# Side-chain replacements in a nanobody against a GIY-YIG nuclease family protein

The target is a GIY-YIG nuclease family protein from Methylococcaceae.

Target sequence: MNWFVYIILCTDNSLYTGITTDVSRRFAEHANQQGAKYFRGRQPLQVLYVETNHNRSSASQRENRIKKLNRVEKWQLVNSECNQLTAVRNYHNGTGKTTLICTGDEKNN

Starting nanobody, numbered sequentially along the chain: QLQLVESGGGLVQAGGSMRLSCAASRNIANDVVGWHRQAPGKQRELVAKIIREYTFYADSVKGRFTISRDNTKNTVYLQMNSLKVEDTAVYYCAATESRTLDEYWGQGTQVTVSS

This is the structural model for those sequences.
């Protein structure tokens, strides 16, 4: 089963990171207060980021890494080639200059 | 559904200015809206996008182009200053609806910059 990592822009301008098997369904759940507690007092406005090619475990690991990014780094990710939302991501001028963010490698130690 | 209609393109001399408009058939205040362009023989590329109050630009147009939105008219604008011949392209408006993730595109407007 395919899992997605996503980022949502909220009414207080915060960025919420989550994982799901269906981004549109999960967005609707958050908007109807049937989702995360984070949305008790704020509403989801836009899905800014979708990342595919995950199972549950890899999506959860990726979610944890993204949650540790600061606001500038999260916006860089939203604009990067890692984002599957083609109308959102930035122009890629012949070569991918942002591949560092896509995989979140590394470090094994 | 969402309809997007671009206008304002045409012929302009290098160093000149032009403003493109993208009129939407519904409120797009919460959509991701962007301008893309495709020059002859090249791939379509994002030029600018607007997400609520946040704006983002391709490096090739930073400082020269400005995207803005008027939510009372459901319209997004692209102000293009200091135009160069390499800005010659068909310019497309696009929007992504957050609830469905559907993408909508206009028909495009030609911008031709002559030297």
């Amino acid at each position: 089963m395919n899992w997605f990592v996503y980022i949502i822009l909220c009414t207080d301008n915060s960025l919420y990171t989550g994982i799901t098997t269906d981004v549109s369904r999960r967005f609707a759940e958050h908007a109807n207060q049937q989702g995360a507690k984070y949305f008790r007092g704020r509403q989801p406005l836009q899905v800014l980021y979708v990342e595919t090619n995950h199972n549950r475990s890899s999506a959860s690991q990726r979610e944890n890494r993204i949650k540790k990014l600061n606001r500038v780094e999260k916006w860089q990710l939203v604009n990067s080639e890692c984002n599957q939302l083609t109308a959102v991501r930035n122009y890629h001028n012949g070569t991918g200059k942002t591949t560092l963010i896509c995989t979140g490698d590394e470090k094994n130690n | 559904q969402l309809q997007l209609v671009e206008s304002g393109g045409g012929l302009v001399q290098a160093g000149g200015s032009m403003r493109l408009s993208c009129a939407a058939s519904r409120n797009i205040a919460n959509d991701v809206v962007g301008w893309h362009r495709q020059a002859p023989g090249k791939q379509r590329e994002l030029v600018a996008k607007i997400i609520r109050e946040y704006t983002f630009y391709a490096d090739s147009v930073k400082g020269r182009f400005t995207i803005s939105r008027d939510n009372t008219k459901n319209t997004v604008y692209l102000q293009m200053n200091s135009l160069k011949v390499e800005d010659t392209a068909v310019y497309y408006c696009a929007a992504t609806e957050s609830r469905t993730l559907d993408e909508y595109w206009g028909q495009g407007t030609q911008v031709t910059v002559s030297s």

Every structure and binding effect described here is computed rather than measured.

## D31Y/R99Y/T100S

The first candidate combines D31Y in the binder's CDR1 with R99Y/T100S in CDR3, and predicted binding is weaker than for the starting design. Originally, binder R99 rests against target F27 and hydrogen-bonds through its backbone to target S24, while the other two residues only graze the surface. The candidate cannot be placed reliably, so contacts don't explain the loss.

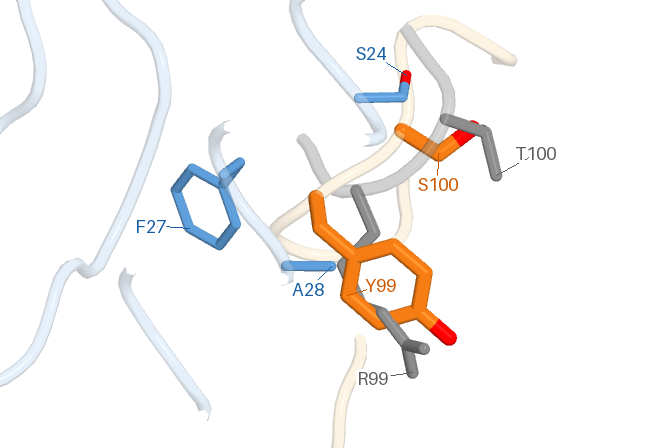
R99Y/T100S near target S24, F27 and A28, with old side chains in gray, new ones in orange and target residues in blue. In every panel, a dashed line is a polar contact in that particular model; the discussion ignores those that don't recur across predictions.

## R99G

R99G, also made on the starting design, comes out ahead in the prediction. Glycine gives up the bond to target S24 and only brushes target F27 and L45. The binder shifts, losing some contact with target V88 and N90, while its T96 and L101 form hydrogen bonds to target R89. Removing the side chain may let CDR3 settle more comfortably. This becomes the best design so far, the base for further replacements.

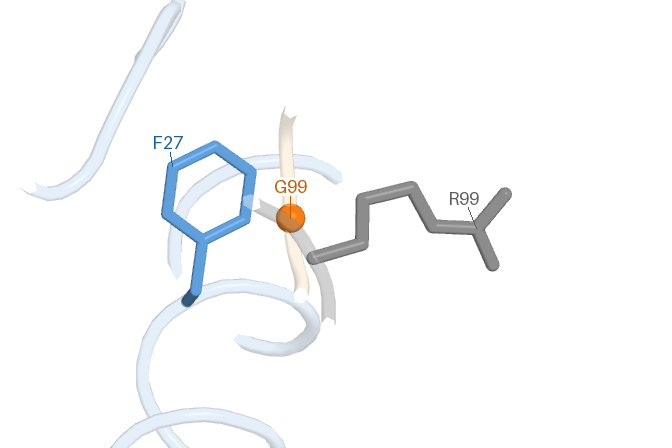
R99G beside target F27.

## N30W/Y54I/G99M

N30W/Y54I/G99M gives a predicted loss. In CDR2, binder Y54 lies against target N13 and W75 and hydrogen-bonds to target R71. Isoleucine touches target W75 and N79 but has no hydroxyl for that bond. Binder W30 and M99 add packing, yet the pose moves and binder K49 loses its bond to target N79. Any of the replacements could be responsible.

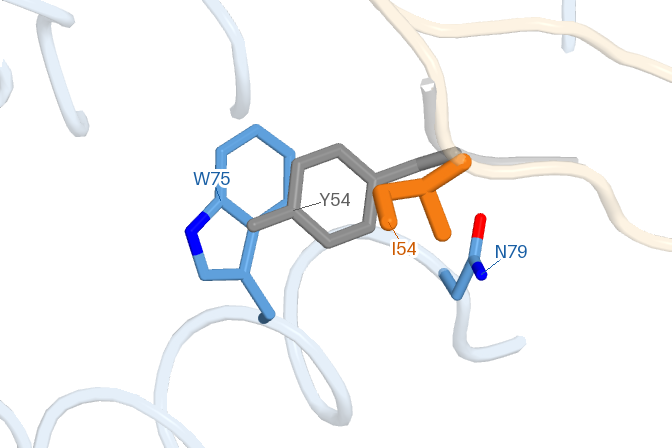
Y54I near target W75 and N79, with the old binder laid onto the new pose.

## Y54F/T96H/G99Y

With Y54F/T96H/G99Y, the nanobody is a poorer predicted binder. Its F54 preserves the ring packing but drops the bond to target R71. Binder H96 trades hydrogen bonds to target Q46 and R89 for contact with target L85, and the salt bridge from binder E103 to target R89 disappears. Binder Y99 restores the contacts arginine had, apparently without compensating.

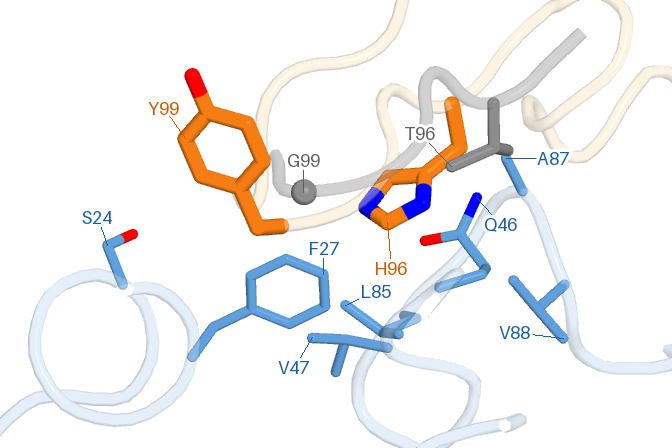
T96H/G99Y among target S24, F27, Q46 and L85.

## N30P/S98N/E103Y

N30P/S98N/E103Y comes out far behind in the prediction. In the best design so far, binder N30 bonds through its backbone to target Q46, binder S98 bonds to the backbone of target L45, and binder E103 pairs with target R89. Proline constrains the backbone and tyrosine removes a charge, but without a trustworthy pose these remain only possible causes.

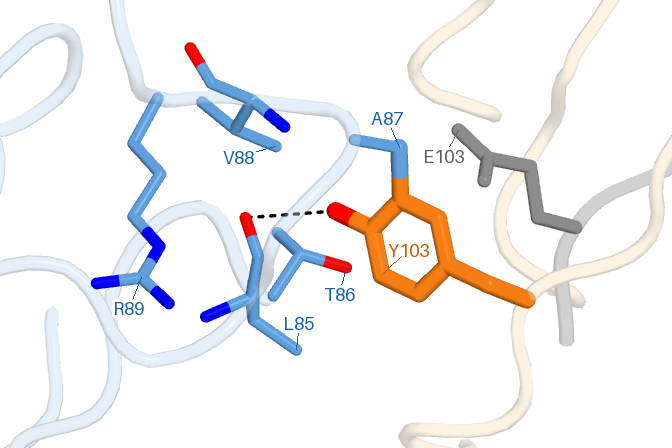
E103Y beside the target stretch from L85 to R89.

## Y54V/E97V/L101G

Predicted binding is much weaker with Y54V/E97V/L101G. Valine lacks the ring and hydroxyl that binder Y54 presents to target W75 and R71. Before the change, binder E97 hardly reaches the target, and the backbone of binder L101 bonds to target R89. The new complex is too uncertain to show which change matters.

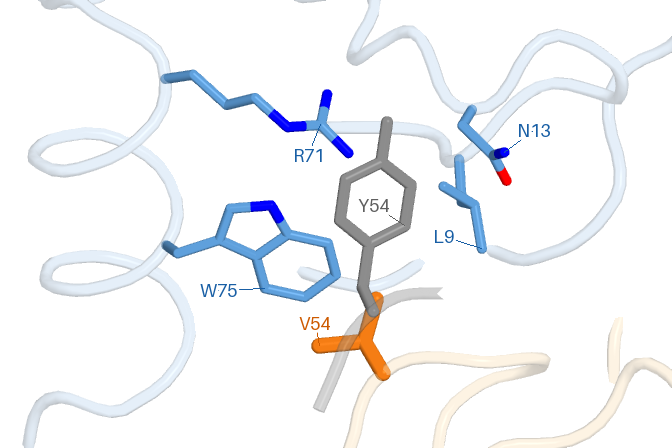
Y54V with target L9, N13, R71 and W75.

## T96I

On its own, T96I brings a predicted loss. Isoleucine keeps the backbone bond to target Q46 and meets target L85 and A87, but cannot supply threonine's hydrogen bond to target R89. As the binder shifts, its L101 and E103 also lose contacts with that arginine, and its N30 loses the bond to target Q46. Here the added nonpolar contact seems not to cover the cost.

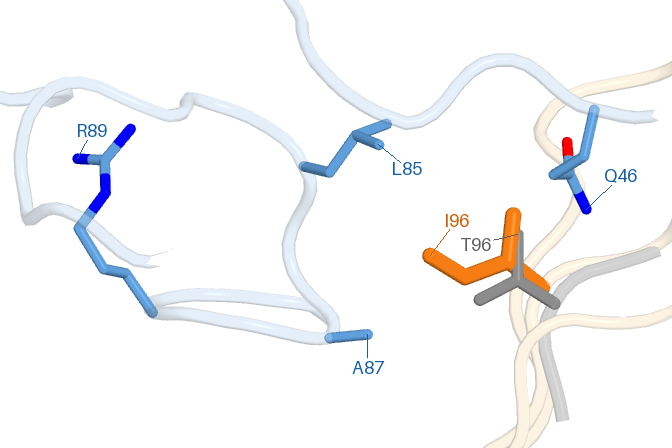
T96I among target Q46, L85, A87 and R89.

## V32F

V32F in CDR1 produces a large predicted gain. Valine touches only target Q46, whereas phenylalanine also reaches target L48, V78 and V88. Covering this hydrophobic patch is a likely source of the gain. The pose adjusts too, bringing binder framework residue L46 against target V88 and R89, while binder T96 lets go of that arginine. The best design so far is now V32F/R99G.

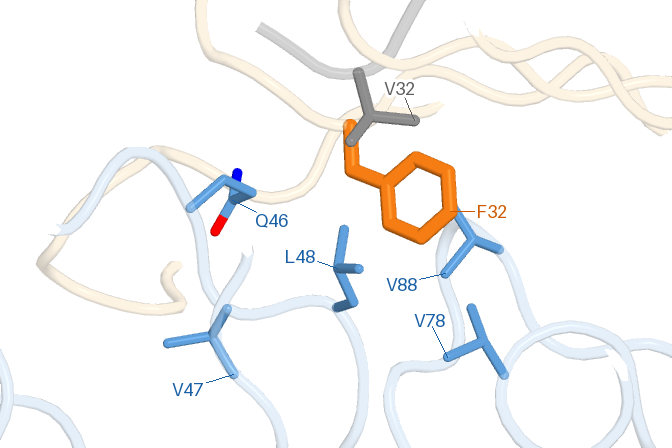
V32F with target Q46, L48, V78 and V88.

## F32L/T55I/T96I

F32L/T55I/T96I makes a better predicted binder. Leucine retains only the ring's contact with target Q46, binder position 55 has no lasting contact before or after, and binder I96 has the same partners as threonine, target Q46 and L85. The additions lie elsewhere: binder N30 meets target L45, binder I51 meets target L9, and binder R52 bonds to the backbone of target T11.

T96I may cost less now because threonine's bond to target R89 is already gone, but no single replacement can take the credit. All three carry forward, making V32L/T55I/T96I/R99G the best design so far.

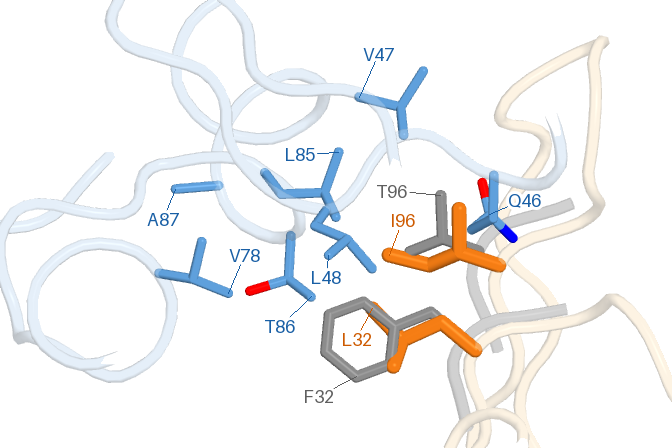
F32L/T96I near target Q46, L48, V78 and L85.

## N30Q/I96L/D102N

The candidate N30Q/I96L/D102N comes out behind in the prediction. Binder Q30 only skims target L45 and Q46, where asparagine had packing and a backbone bond. Binder L96 adds contact with target Q46 and V88, and position 102 stays uninvolved. Loosening of the other loops may outweigh that addition, since binder L32 and Y54 also lose packing.

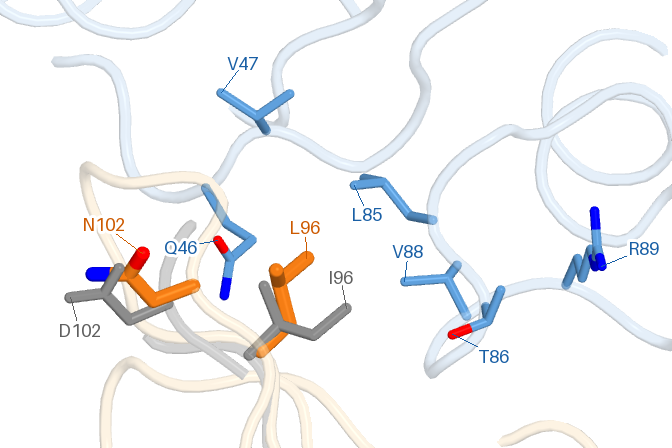
I96L/D102N near target Q46, L85, V88 and R89.

## G99F

G99F causes a large predicted loss. Where glycine makes only glancing contact, the ring lies against target F27 and A28, yet binder N30 loses its backbone bond to target Q46. A side chain here may disturb how the loops sit, even when it finds a surface to touch.

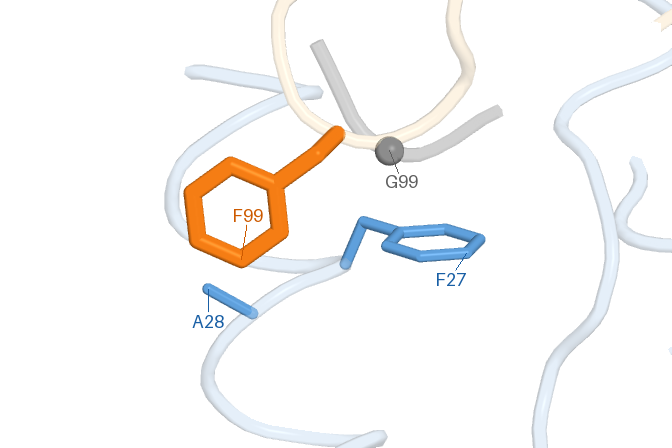
G99F beside target F27 and A28.

## I96M

With I96M, predicted binding is far weaker. Methionine keeps isoleucine's contacts and adds packing against target Q46 and A87. Meanwhile binder N30 loses its bond to target Q46, and binder Y54 leaves target L9. The longer, more flexible chain may fit locally at the expense of the wider interface.

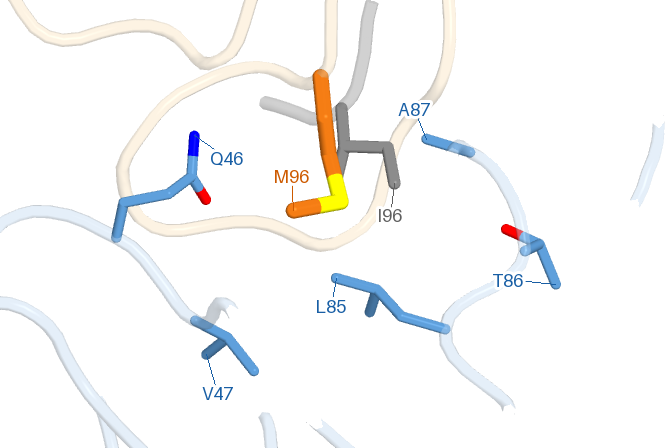
I96M among target Q46, L85 and A87.

## Y54S

Y54S yields a much poorer predicted binder. Serine still touches target W75, but the packing against target L9 and N13 and the bond to target R71 vanish. Binder N30 and R52 lose contacts as well. A hydroxyl alone seems insufficient: tyrosine's ring both covers the surface and carries that group out to the arginine.

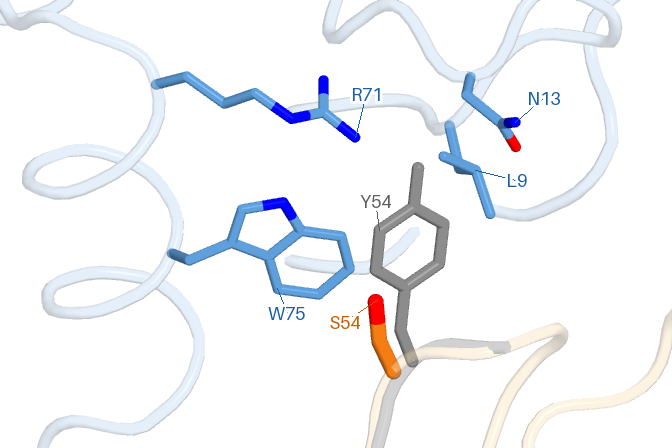
Y54S with target L9, N13, R71 and W75.

## G99N

G99N falls far behind in the prediction. Asparagine recovers the backbone bond to target S24, but bonds from binder N30 to target Q46 and from binder R52 to target N13 are lost. Charged, aromatic and small polar residues all trail glycine here, suggesting that its minimal size or backbone freedom is what counts.

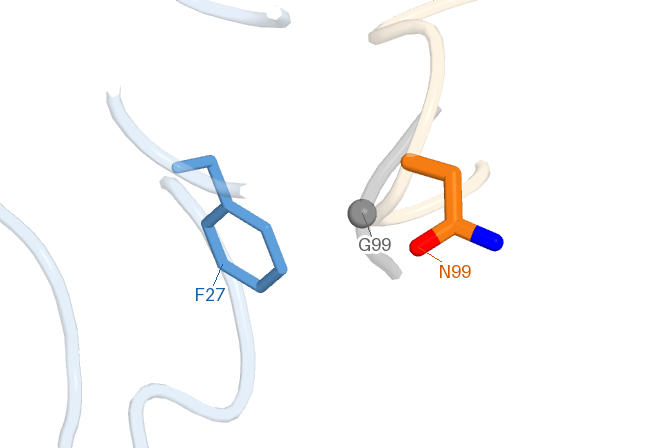
G99N beside target F27.

## E103N

E103N leaves predicted binding essentially unchanged. By this stage binder E103 has no salt bridge and only grazes target T86, so its charge is probably dispensable. Asparagine adds a hydrogen bond to the backbone of target A87 without evident benefit, and the replacement is not kept.

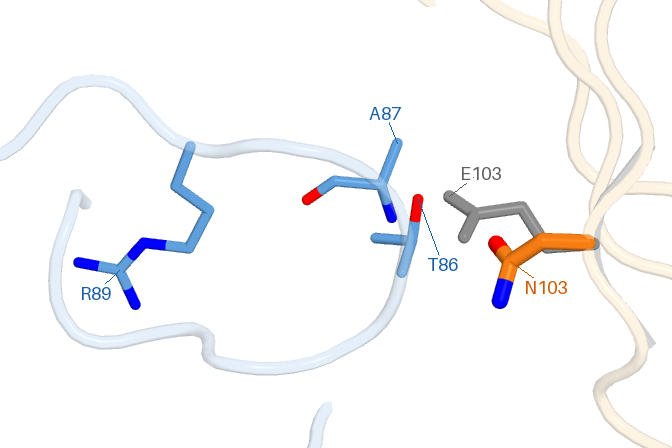
E103N near target T86, A87 and R89.

## F56T/L101M/D102Y

F56T/L101M/D102Y results in a large predicted loss. Binder T56 adds a hydrogen bond to target N79, binder M101 extends leucine's packing on target V23 and V47 to L85, and binder Y102 brushes target R89 and N93. These local contacts don't explain the result, although binder N30 again loses its bond to target Q46.

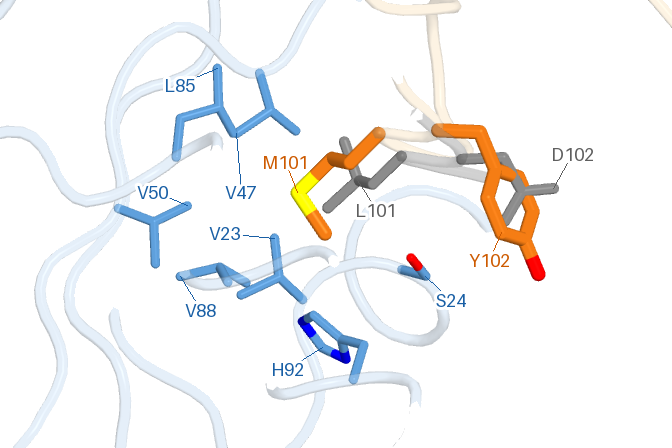
L101M/D102Y near target V23, V47, L85 and H92.

## L32E/E53G/G99F

For L32E/E53G/G99F, predicted binding is much weaker. Binder E32 puts a charge near hydrophobic target L48 and scarcely touches target Q46, while binder G53 gives up the hydrogen bond to target N13. The pose also shifts. G99F is already very costly alone, so the effects of the other two remain unclear.

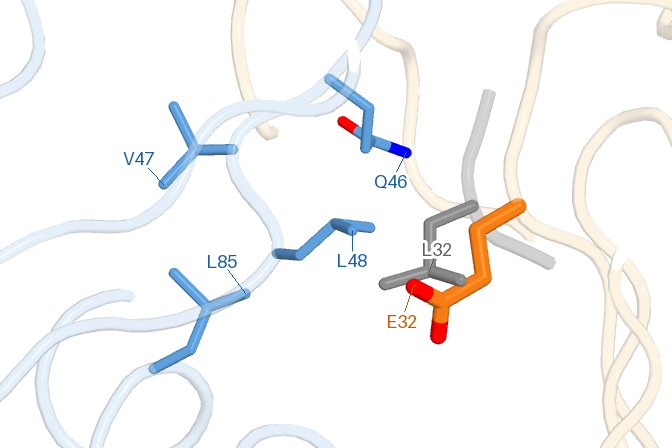
L32E near target Q46, V47, L48 and L85.

## The final design and what this target wants

The overall best is V32L/T55I/T96I/R99G, with a confidently modelled interface and far stronger predicted binding than the starting nanobody.

Final sequence: QLQLVESGGGLVQAGGSMRLSCAASRNIANDLVGWHRQAPGKQRELVAKIIREYIFYADSVKGRFTISRDNTKNTVYLQMNSLKVEDTAVYYCAAIESGTLDEYWGQGTQVTVSS

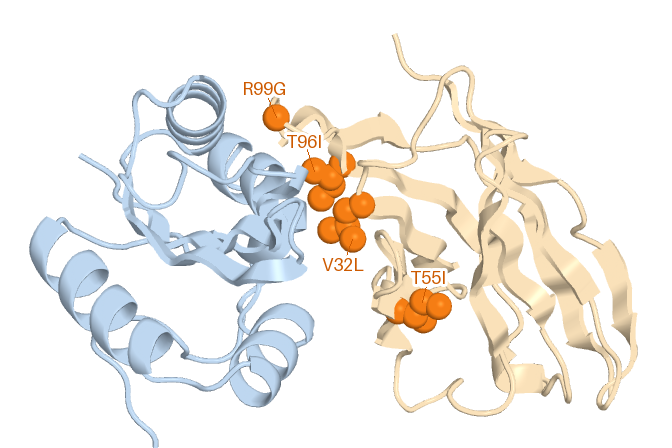
The whole final complex, with the target in pale blue, the binder in pale orange and side chains that differ from the start as orange spheres.

The predictions favor a binder whose loops converge on target L45 and Q46, through binder N30, L32, I51, I96 and S98. The backbone bond from binder N30 to target Q46 disappears in many losing candidates, though it may be a sign of good seating rather than its cause.

In CDR2, they favor tyrosine at 54, with its ring against target L9, N13 and W75 and a hydrogen bond to target R71. Polar binder residues K49, R52 and E53 supply further hydrogen bonds, while binder F56 rests on target N79 and, in CDR3, L101 covers target V23 and V47. None of these supporting residues is tested alone.

Binder position 99 does best as glycine, and 32 as a hydrophobic residue larger than valine. Isoleucine at 96 appears in a gain only alongside L32 and I55, and methionine there is strongly disfavored. The predictions argue against shrinking binder Y54, putting a side chain at 99, or adding local contacts at the expense of those the other loops already make.